Biochemist: The target is TFB5, a subunit of general transcription and DNA repair factor IIH, from Dothideomycetes incertae sedis: MPKATPGVLVQCDPSIKAIINKIDAERNDYIIEDIDDETCVVKESKYKELQERLKEELKDTVKEAEESGSD

The starting binder is a nanobody: EVQLVESGGGLVQPGRSLTLSCAASGFSIINRLSGWYRQAPGKQRELVAAIRRERTYYADSVKGRFTISRDNAKNSIYLQMNSLRPEDTALYYCAIDPSAGPVTFLSAGAGYWGQGTQVTVSS

The two are predicted to dock like this:
């Protein structure tokens, strides 16, 4: 309680959650608490790094969908 | 102009209830991860509850006592706090992720924030 590690709540659909789990499986560096198939808590010191890695992992999928909608 | 305005705080006795409200303007809360943080004197800000679509999250310390909800028509989120305890005494902040993308984050250091509403639970 008083000594809880600060955390960042992350919510996304299950396919993206699976990618987060894959990234974390390398060294268990990110996830503090795995809540459910759409939700987890990640270390505050690592969440920006996680965001960047997710952006890389998702850029072909998410970017192609957004660019198709725009173009 | 983006703005979050919290209300509903006050001084109450242990065991009583309060409802906090957070009215958002300048953006829509739809599909955005929204939540309540609290900060007691001398402690770090902690996430209390969060909501997006049909998914909710609660800190273990408040599970079963607090309920988060939203009203899209009023562009507002709410925190119903029942069975209040002295350790719930804190400044309560509404926080909303500005992104409505496929992955969303709530953190104590980023996003849209209100000014806070004080909740004091004391005899």
């Amino acid at each position: 309680m008083p000594k809880a590690t600060p955390g960042v709540l992350v919510q996304c659909d299950p396919s993206i959650k699976a990618i987060i789990n894959k990234i974390d499986a390398e060294r268990n560096d990110y996830i503090i608490e795995d809540i459910d198939d759409e939700t987890c808590v990640v270390k505050e010191s690592k969440y920006k790094e996680l965001q960047e890695r997710l952006k890389e992992e998702l850029k072909d999928t998410v970017k192609e969908a957004e660019e198709s909608g725009s173009d | 102009e983006v703005q979050l305005v919290e209300s509903g705080g006050g001084l109450v006795q242990p065991g009583r209830s309060l409802t906090l409200s957070c009215a958002a303007s300048g953006f829509s809360i739809i599909n955005r991860l929204s939540g309540w943080y609290r900060q007691a004197p001398g402690k770090q800000r902690e996430l209390v509850a969060a909501i997006r679509r049909e998914r909710t999250y609660y800190a273990d310390s408040v599970k079963g006592r607090f309920t988060i909800s939203r009203d899209n028509a009023k562009n507002s989120i709410y925190l119903q706090m029942n069975s209040l305890r002295p350790e719930d005494t804190a400044l309560y902040y509404c926080a909303i992720d500005p992104s409505a993308g496929p992955v969303t984050f709530l953190s104590a250091g980023a996003g849209y924030w209100g000014q806070g509403t004080q909740v004091t639970v004391s005899s």

What does the site look like?

Structural biologist: The structures and binding changes are all computed, with none confirmed by measurement. Numbering is sequential along each chain, not an antibody scheme.

The binder's CDR3 lies along a target strand, with Thr104 and Leu106 forming backbone hydrogen bonds to target Gln11 and Leu9. Between them, Phe105 rests against target Val8, Val10, Tyr47 and Gln51, where strand meets helix. In CDR2, Arg55 forms salt bridges with target Asp36, Asp37 and Glu38.

Biochemist: With the start as the reference, how does Arg55Asn + Tyr57Val + Leu106Asn look for binding?

Structural biologist: Poor; predicted binding deteriorates sharply. No reliable pose emerges. Losing Arg55's charge and Tyr57's ring, which covers target Leu9 and Ile35, could both contribute.

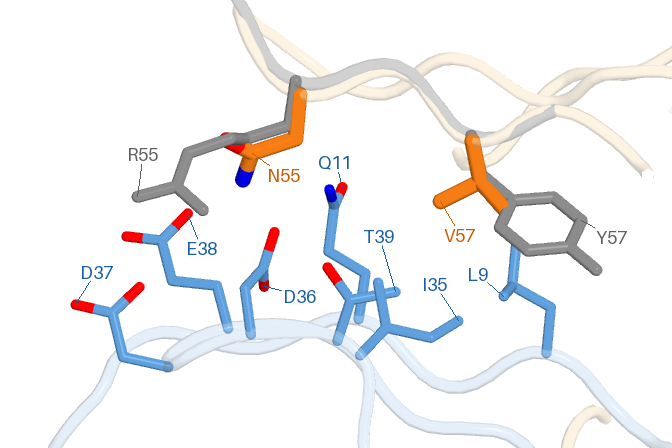
Arg55Asn + Tyr57Val overlaid on the reference pose, with old side chains gray, new ones orange, and target residues, including Leu9, Ile35 and Asp36, blue. In every panel, a dashed line is a polar contact in that particular model; the text goes by what most predictions agree on, which may be fewer bonds.

Biochemist: What would you expect from Arg55Lys + Leu106Ile + Ser107His?

Structural biologist: Probably weaker binding. Binder Ser107 normally sits against target Val8, but this variant cannot be placed with confidence, so the cause is unclear.

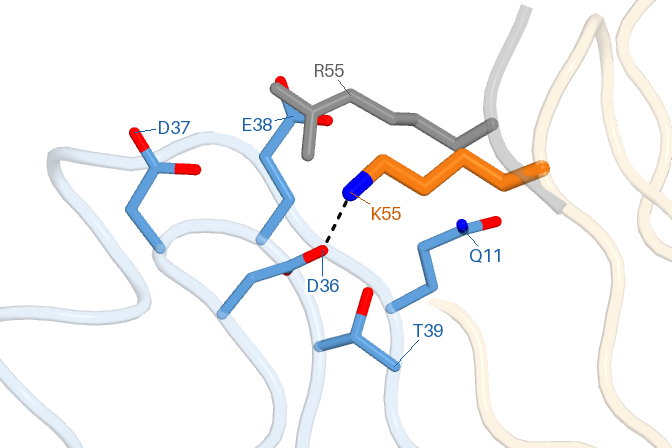
Arg55Lys beside target Asp36, Asp37 and Glu38.

Biochemist: Does Val103Trp + Thr104Leu + Leu106Ala weaken binding?

Structural biologist: Yes, greatly, in the prediction. It alters both strand-pairing residues and Val103, which touches target Cys12. CDR3 may no longer fit, though there is no dependable pose to check.

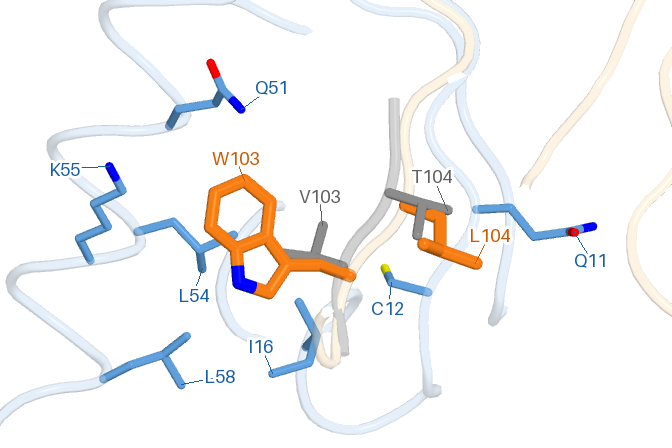
Val103Trp + Thr104Leu near target Gln11, Cys12 and Ile16.

Biochemist: How does Tyr57His look?

Structural biologist: Unremarkable, with predicted binding about unchanged. Histidine keeps the contacts with target Leu9 and Ile35, suggesting either ring serves. The reference retains tyrosine.

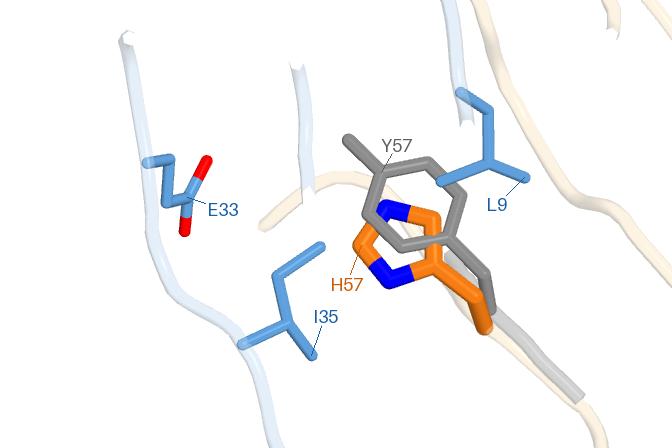
Tyr57His with target Leu9, Glu33 and Ile35.

Biochemist: What should Val103Leu do to binding?

Structural biologist: Probably nothing much. Leucine reaches beyond target Cys12 to Ile16 and Leu54, but binder Asp60 also approaches target Glu33, and that repulsion might offset the added packing.

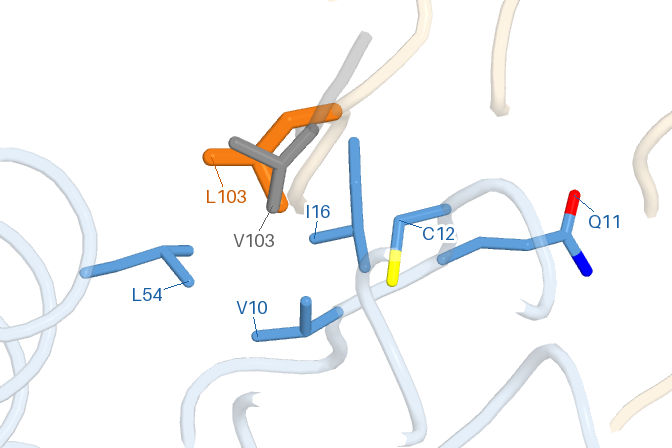
Val103Leu with target Cys12, Ile16 and Leu54.

Biochemist: Does Leu106Trp weaken binding?

Structural biologist: Yes, it is predicted to, and the pose becomes uncertain. Tryptophan could in principle keep the backbone bond to target Leu9, so that contact offers no explanation. With asparagine, isoleucine and alanine also appearing in losing trials, leucine's shape may matter.

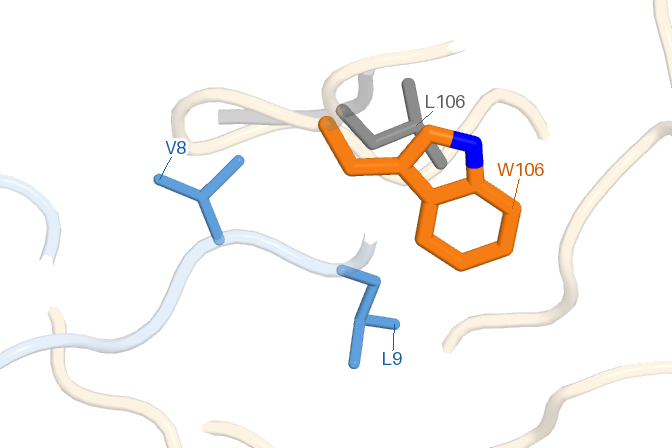
Leu106Trp beside target Val8 and Leu9.

Biochemist: How about Arg52Leu + Val103Tyr + Ser107Ile + Ala110Met?

Structural biologist: Poor; modelled binding falls steeply. In the reference, binder Arg52, Val103 and Ser107 touch target Gln11, Cys12 and Val8 respectively. Bulkier CDR3 residues might crowd that surface, but no trustworthy pose shows it.

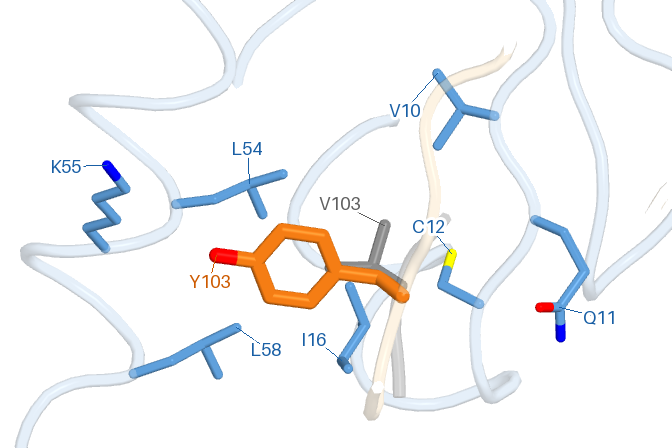
Val103Tyr near target Cys12, Ile16 and Leu54.

Biochemist: What do you expect of Leu33Lys + Phe105Val + Ser107Arg?

Structural biologist: Probably much weaker binding, with no settled pose. CDR1's Leu33 normally contacts target Leu9 and Gln11. Placing charges by a largely hydrophobic strand while removing Phe105's ring plausibly spoils the packing.

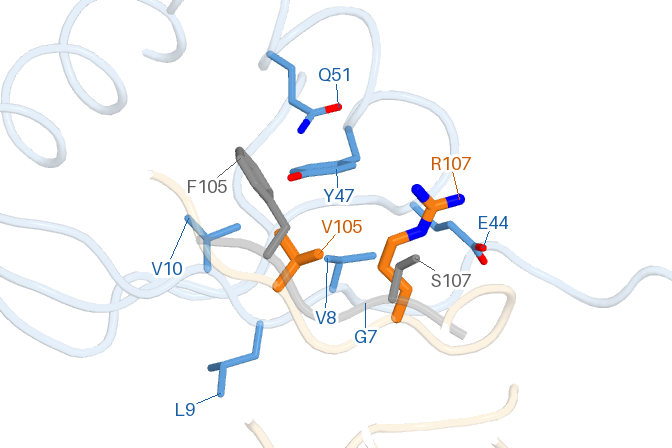
Phe105Val + Ser107Arg near target Val8, Val10 and Tyr47.

Biochemist: Does Phe105Trp weaken binding?

Structural biologist: No, it is predicted to strengthen it, and this becomes the reference. Tryptophan keeps phenylalanine's contacts and adds Leu50 and Leu54 on the target helix. The larger ring seems to fill the hydrophobic space between strand and helix more fully.

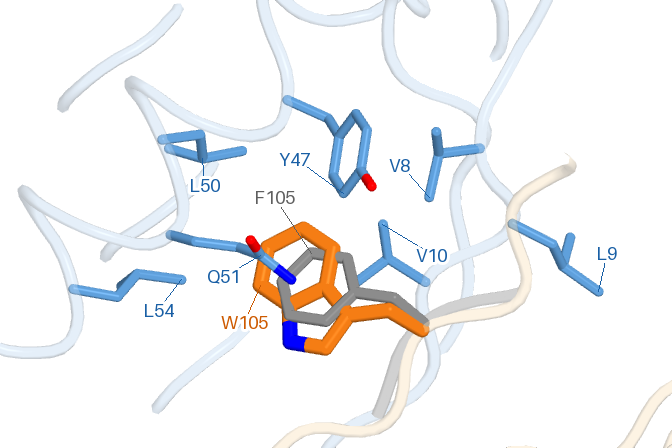
Phe105Trp among target Val8, Val10, Tyr47, Leu50 and Leu54.

Biochemist: On that reference, how does Leu33Thr + Arg55Lys + Tyr57Ile + Val103Trp look?

Structural biologist: Poor; predicted binding deteriorates badly, and the placement is unreliable. Binder Leu33 and Tyr57, which both cover target Leu9, are replaced, and tryptophan may be too bulky beside target Cys12 and Ile16. These effects cannot be separated.

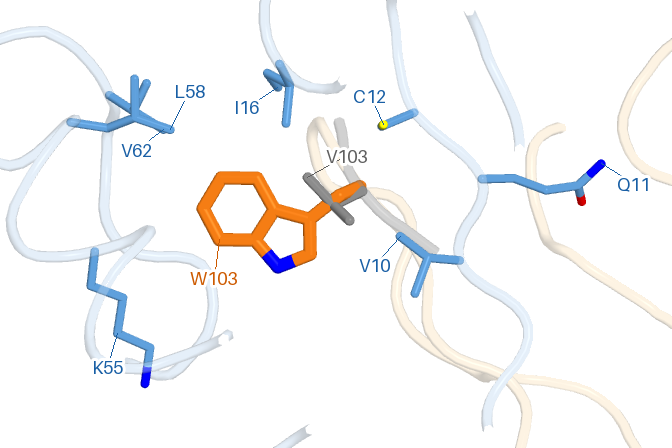
Val103Trp near target Cys12, Ile16 and Leu58.

Biochemist: What would Asp97Ser + Val103Ile + Thr104Gly + Ala110Met do?

Structural biologist: Probably strengthen binding, so all four CDR3 mutations enter the reference. Ile103 keeps valine's contacts with target Cys12 and Ile16. Gly104 loses threonine's side-chain hydrogen bond to target Gln11 but retains the backbone one, while binder Arg52 gains a bond to Gln11's backbone. Met110 lies against target Val8 and Tyr47, whereas alanine only grazes Tyr47. Position 97 makes no lasting contact either way. No single mutation can take the credit.

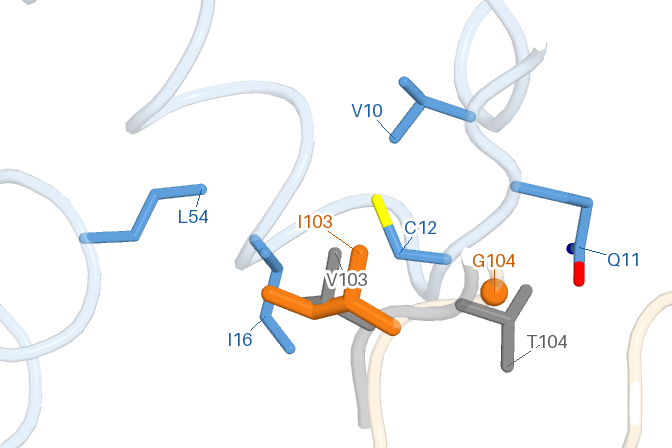
Val103Ile + Thr104Gly beside target Gln11, Cys12 and Ile16.

Biochemist: Does Trp105Phe weaken binding in this setting?

Structural biologist: Yes, according to the prediction. The ring no longer reaches target Leu50 and Leu54, and binder Tyr57 loses target Leu9. That supports the value of reaching those helix leucines.

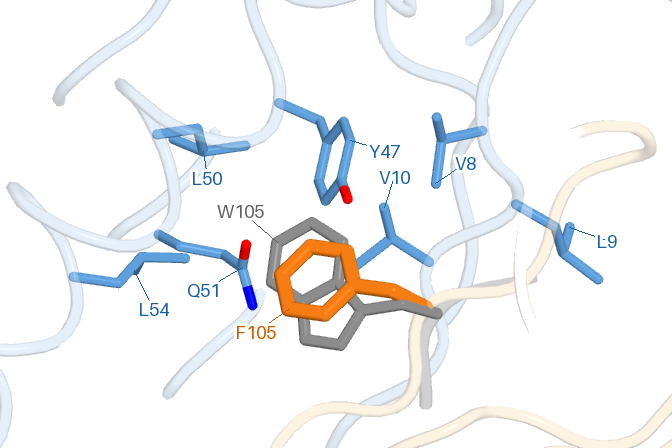
Trp105Phe with target Tyr47, Leu50 and Leu54.

Biochemist: How does Ala100Pro + Pro102Ser + Trp105Phe + Met110Asp look?

Structural biologist: Poor; computed binding drops a long way. Phe105 misses target Tyr47, Leu50 and Leu54, Asp110 trades methionine's packing for a hydrogen bond to Tyr47, and binder Arg52 loses its hydrogen bonds to target Gln11. Positions 100 and 102 make little or no contact before or after, though moving a proline could reshape CDR3.

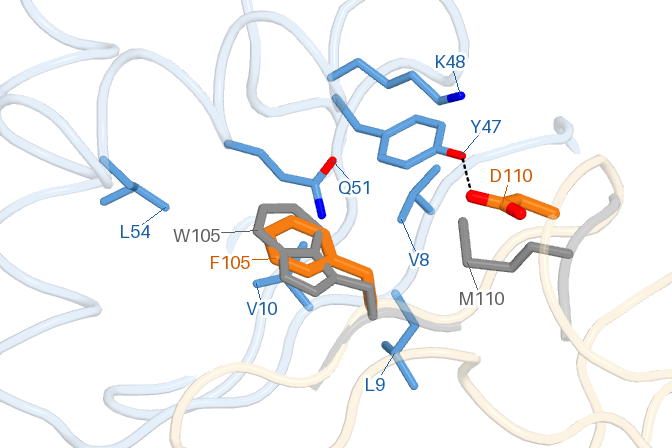
Trp105Phe + Met110Asp near target Val8, Tyr47 and Gln51.

Biochemist: What would you expect from Arg55Lys + Pro102Ser + Gly104Thr + Trp105Phe?

Structural biologist: Probably far weaker binding. Phe105 again misses the helix leucines, and binder Ile103 exchanges target Ile16 for Val10. Thr104 keeps the backbone pairing and binder Lys55 still forms salt bridges, so altered hydrophobic packing seems the likelier cause.

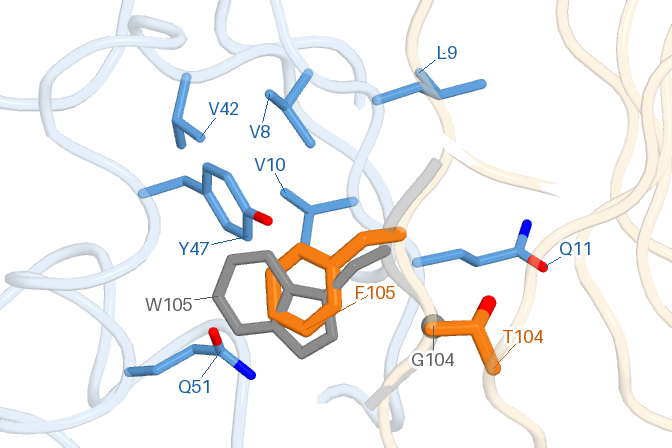
Gly104Thr + Trp105Phe beside target Val10, Gln11 and Tyr47.

Biochemist: Does Leu33Val + Arg55Asn + Tyr57Trp + Trp105Tyr weaken binding?

Structural biologist: Yes, the predicted loss is large. Val33 and Trp57 both lose target Leu9, Asn55 cannot form salt bridges, and Tyr105 falls short of target Leu50 and Leu54. Any of these could contribute.

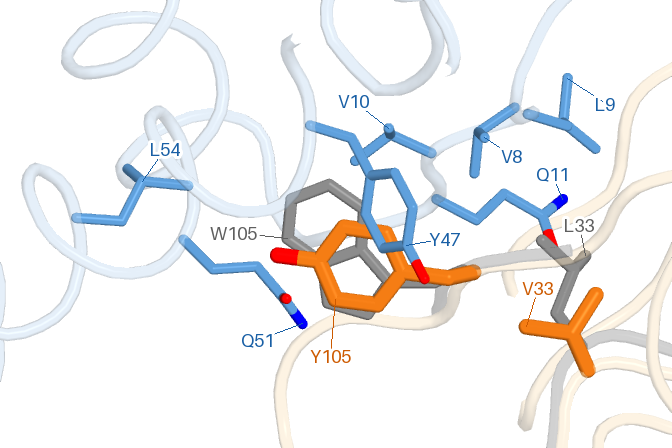
Leu33Val + Trp105Tyr near target Leu9, Gln11 and Tyr47.

Biochemist: How does Arg55Lys + Ser97Asp + Met110Ala look?

Structural biologist: Promising: predicted binding improves, making this the reference. Binder Lys55 pairs with target Asp36 instead of Asp37 and Glu38, while still touching Gln11 and Glu38. Asp97 has no stable contact, Ala110 gives up methionine's packing, and binder Arg52 loses its bond to Gln11's backbone. The contacts do not explain the gain.

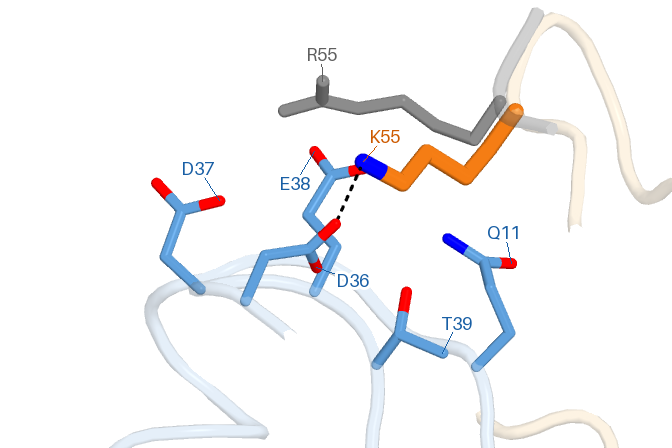
Arg55Lys with target Gln11, Asp36, Asp37 and Glu38.

Biochemist: Which design is best overall?

Structural biologist: That one, predicted to bind far better than the start. It carries Arg55Lys + Val103Ile + Thr104Gly + Phe105Trp and has a confidently modelled interface: EVQLVESGGGLVQPGRSLTLSCAASGFSIINRLSGWYRQAPGKQRELVAAIRREKTYYADSVKGRFTISRDNAKNSIYLQMNSLRPEDTALYYCAIDPSAGPIGWLSAGAGYWGQGTQVTVSS

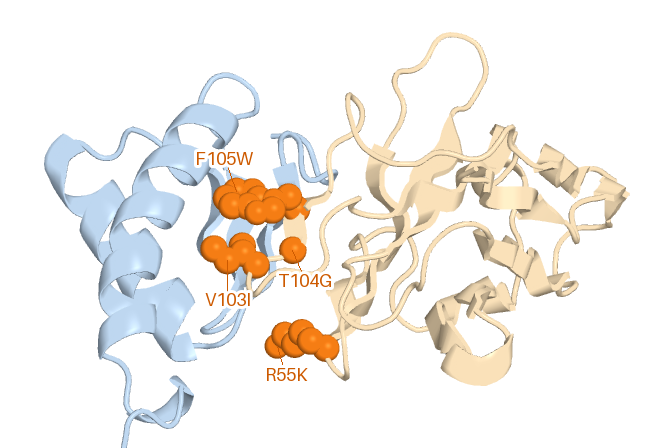
The final complex, with the target pale blue, the binder pale orange, and side chains differing from the start as orange spheres.

Biochemist: So what does this target want from a binder?

Structural biologist: Most clearly, the predictions favor tryptophan at binder position 105, spanning from target Val8 and Val10 to Leu50 and Leu54. Around it, they favor backbone pairing through Gly104 and Leu106, and a medium aliphatic residue at 103 against target Cys12 and Ile16, although Ile103 and Gly104 are never tested alone.

Outside CDR3, they favor Leu33 and a tyrosine or histidine at 57 over target Leu9, Arg52 beside target Gln11, and a positive charge at 55 facing the acidic patch. They argue against shrinking Trp105 or replacing Leu106 and, on evidence from combined mutations only, against large aromatics at 103 or charges at 33 and 107.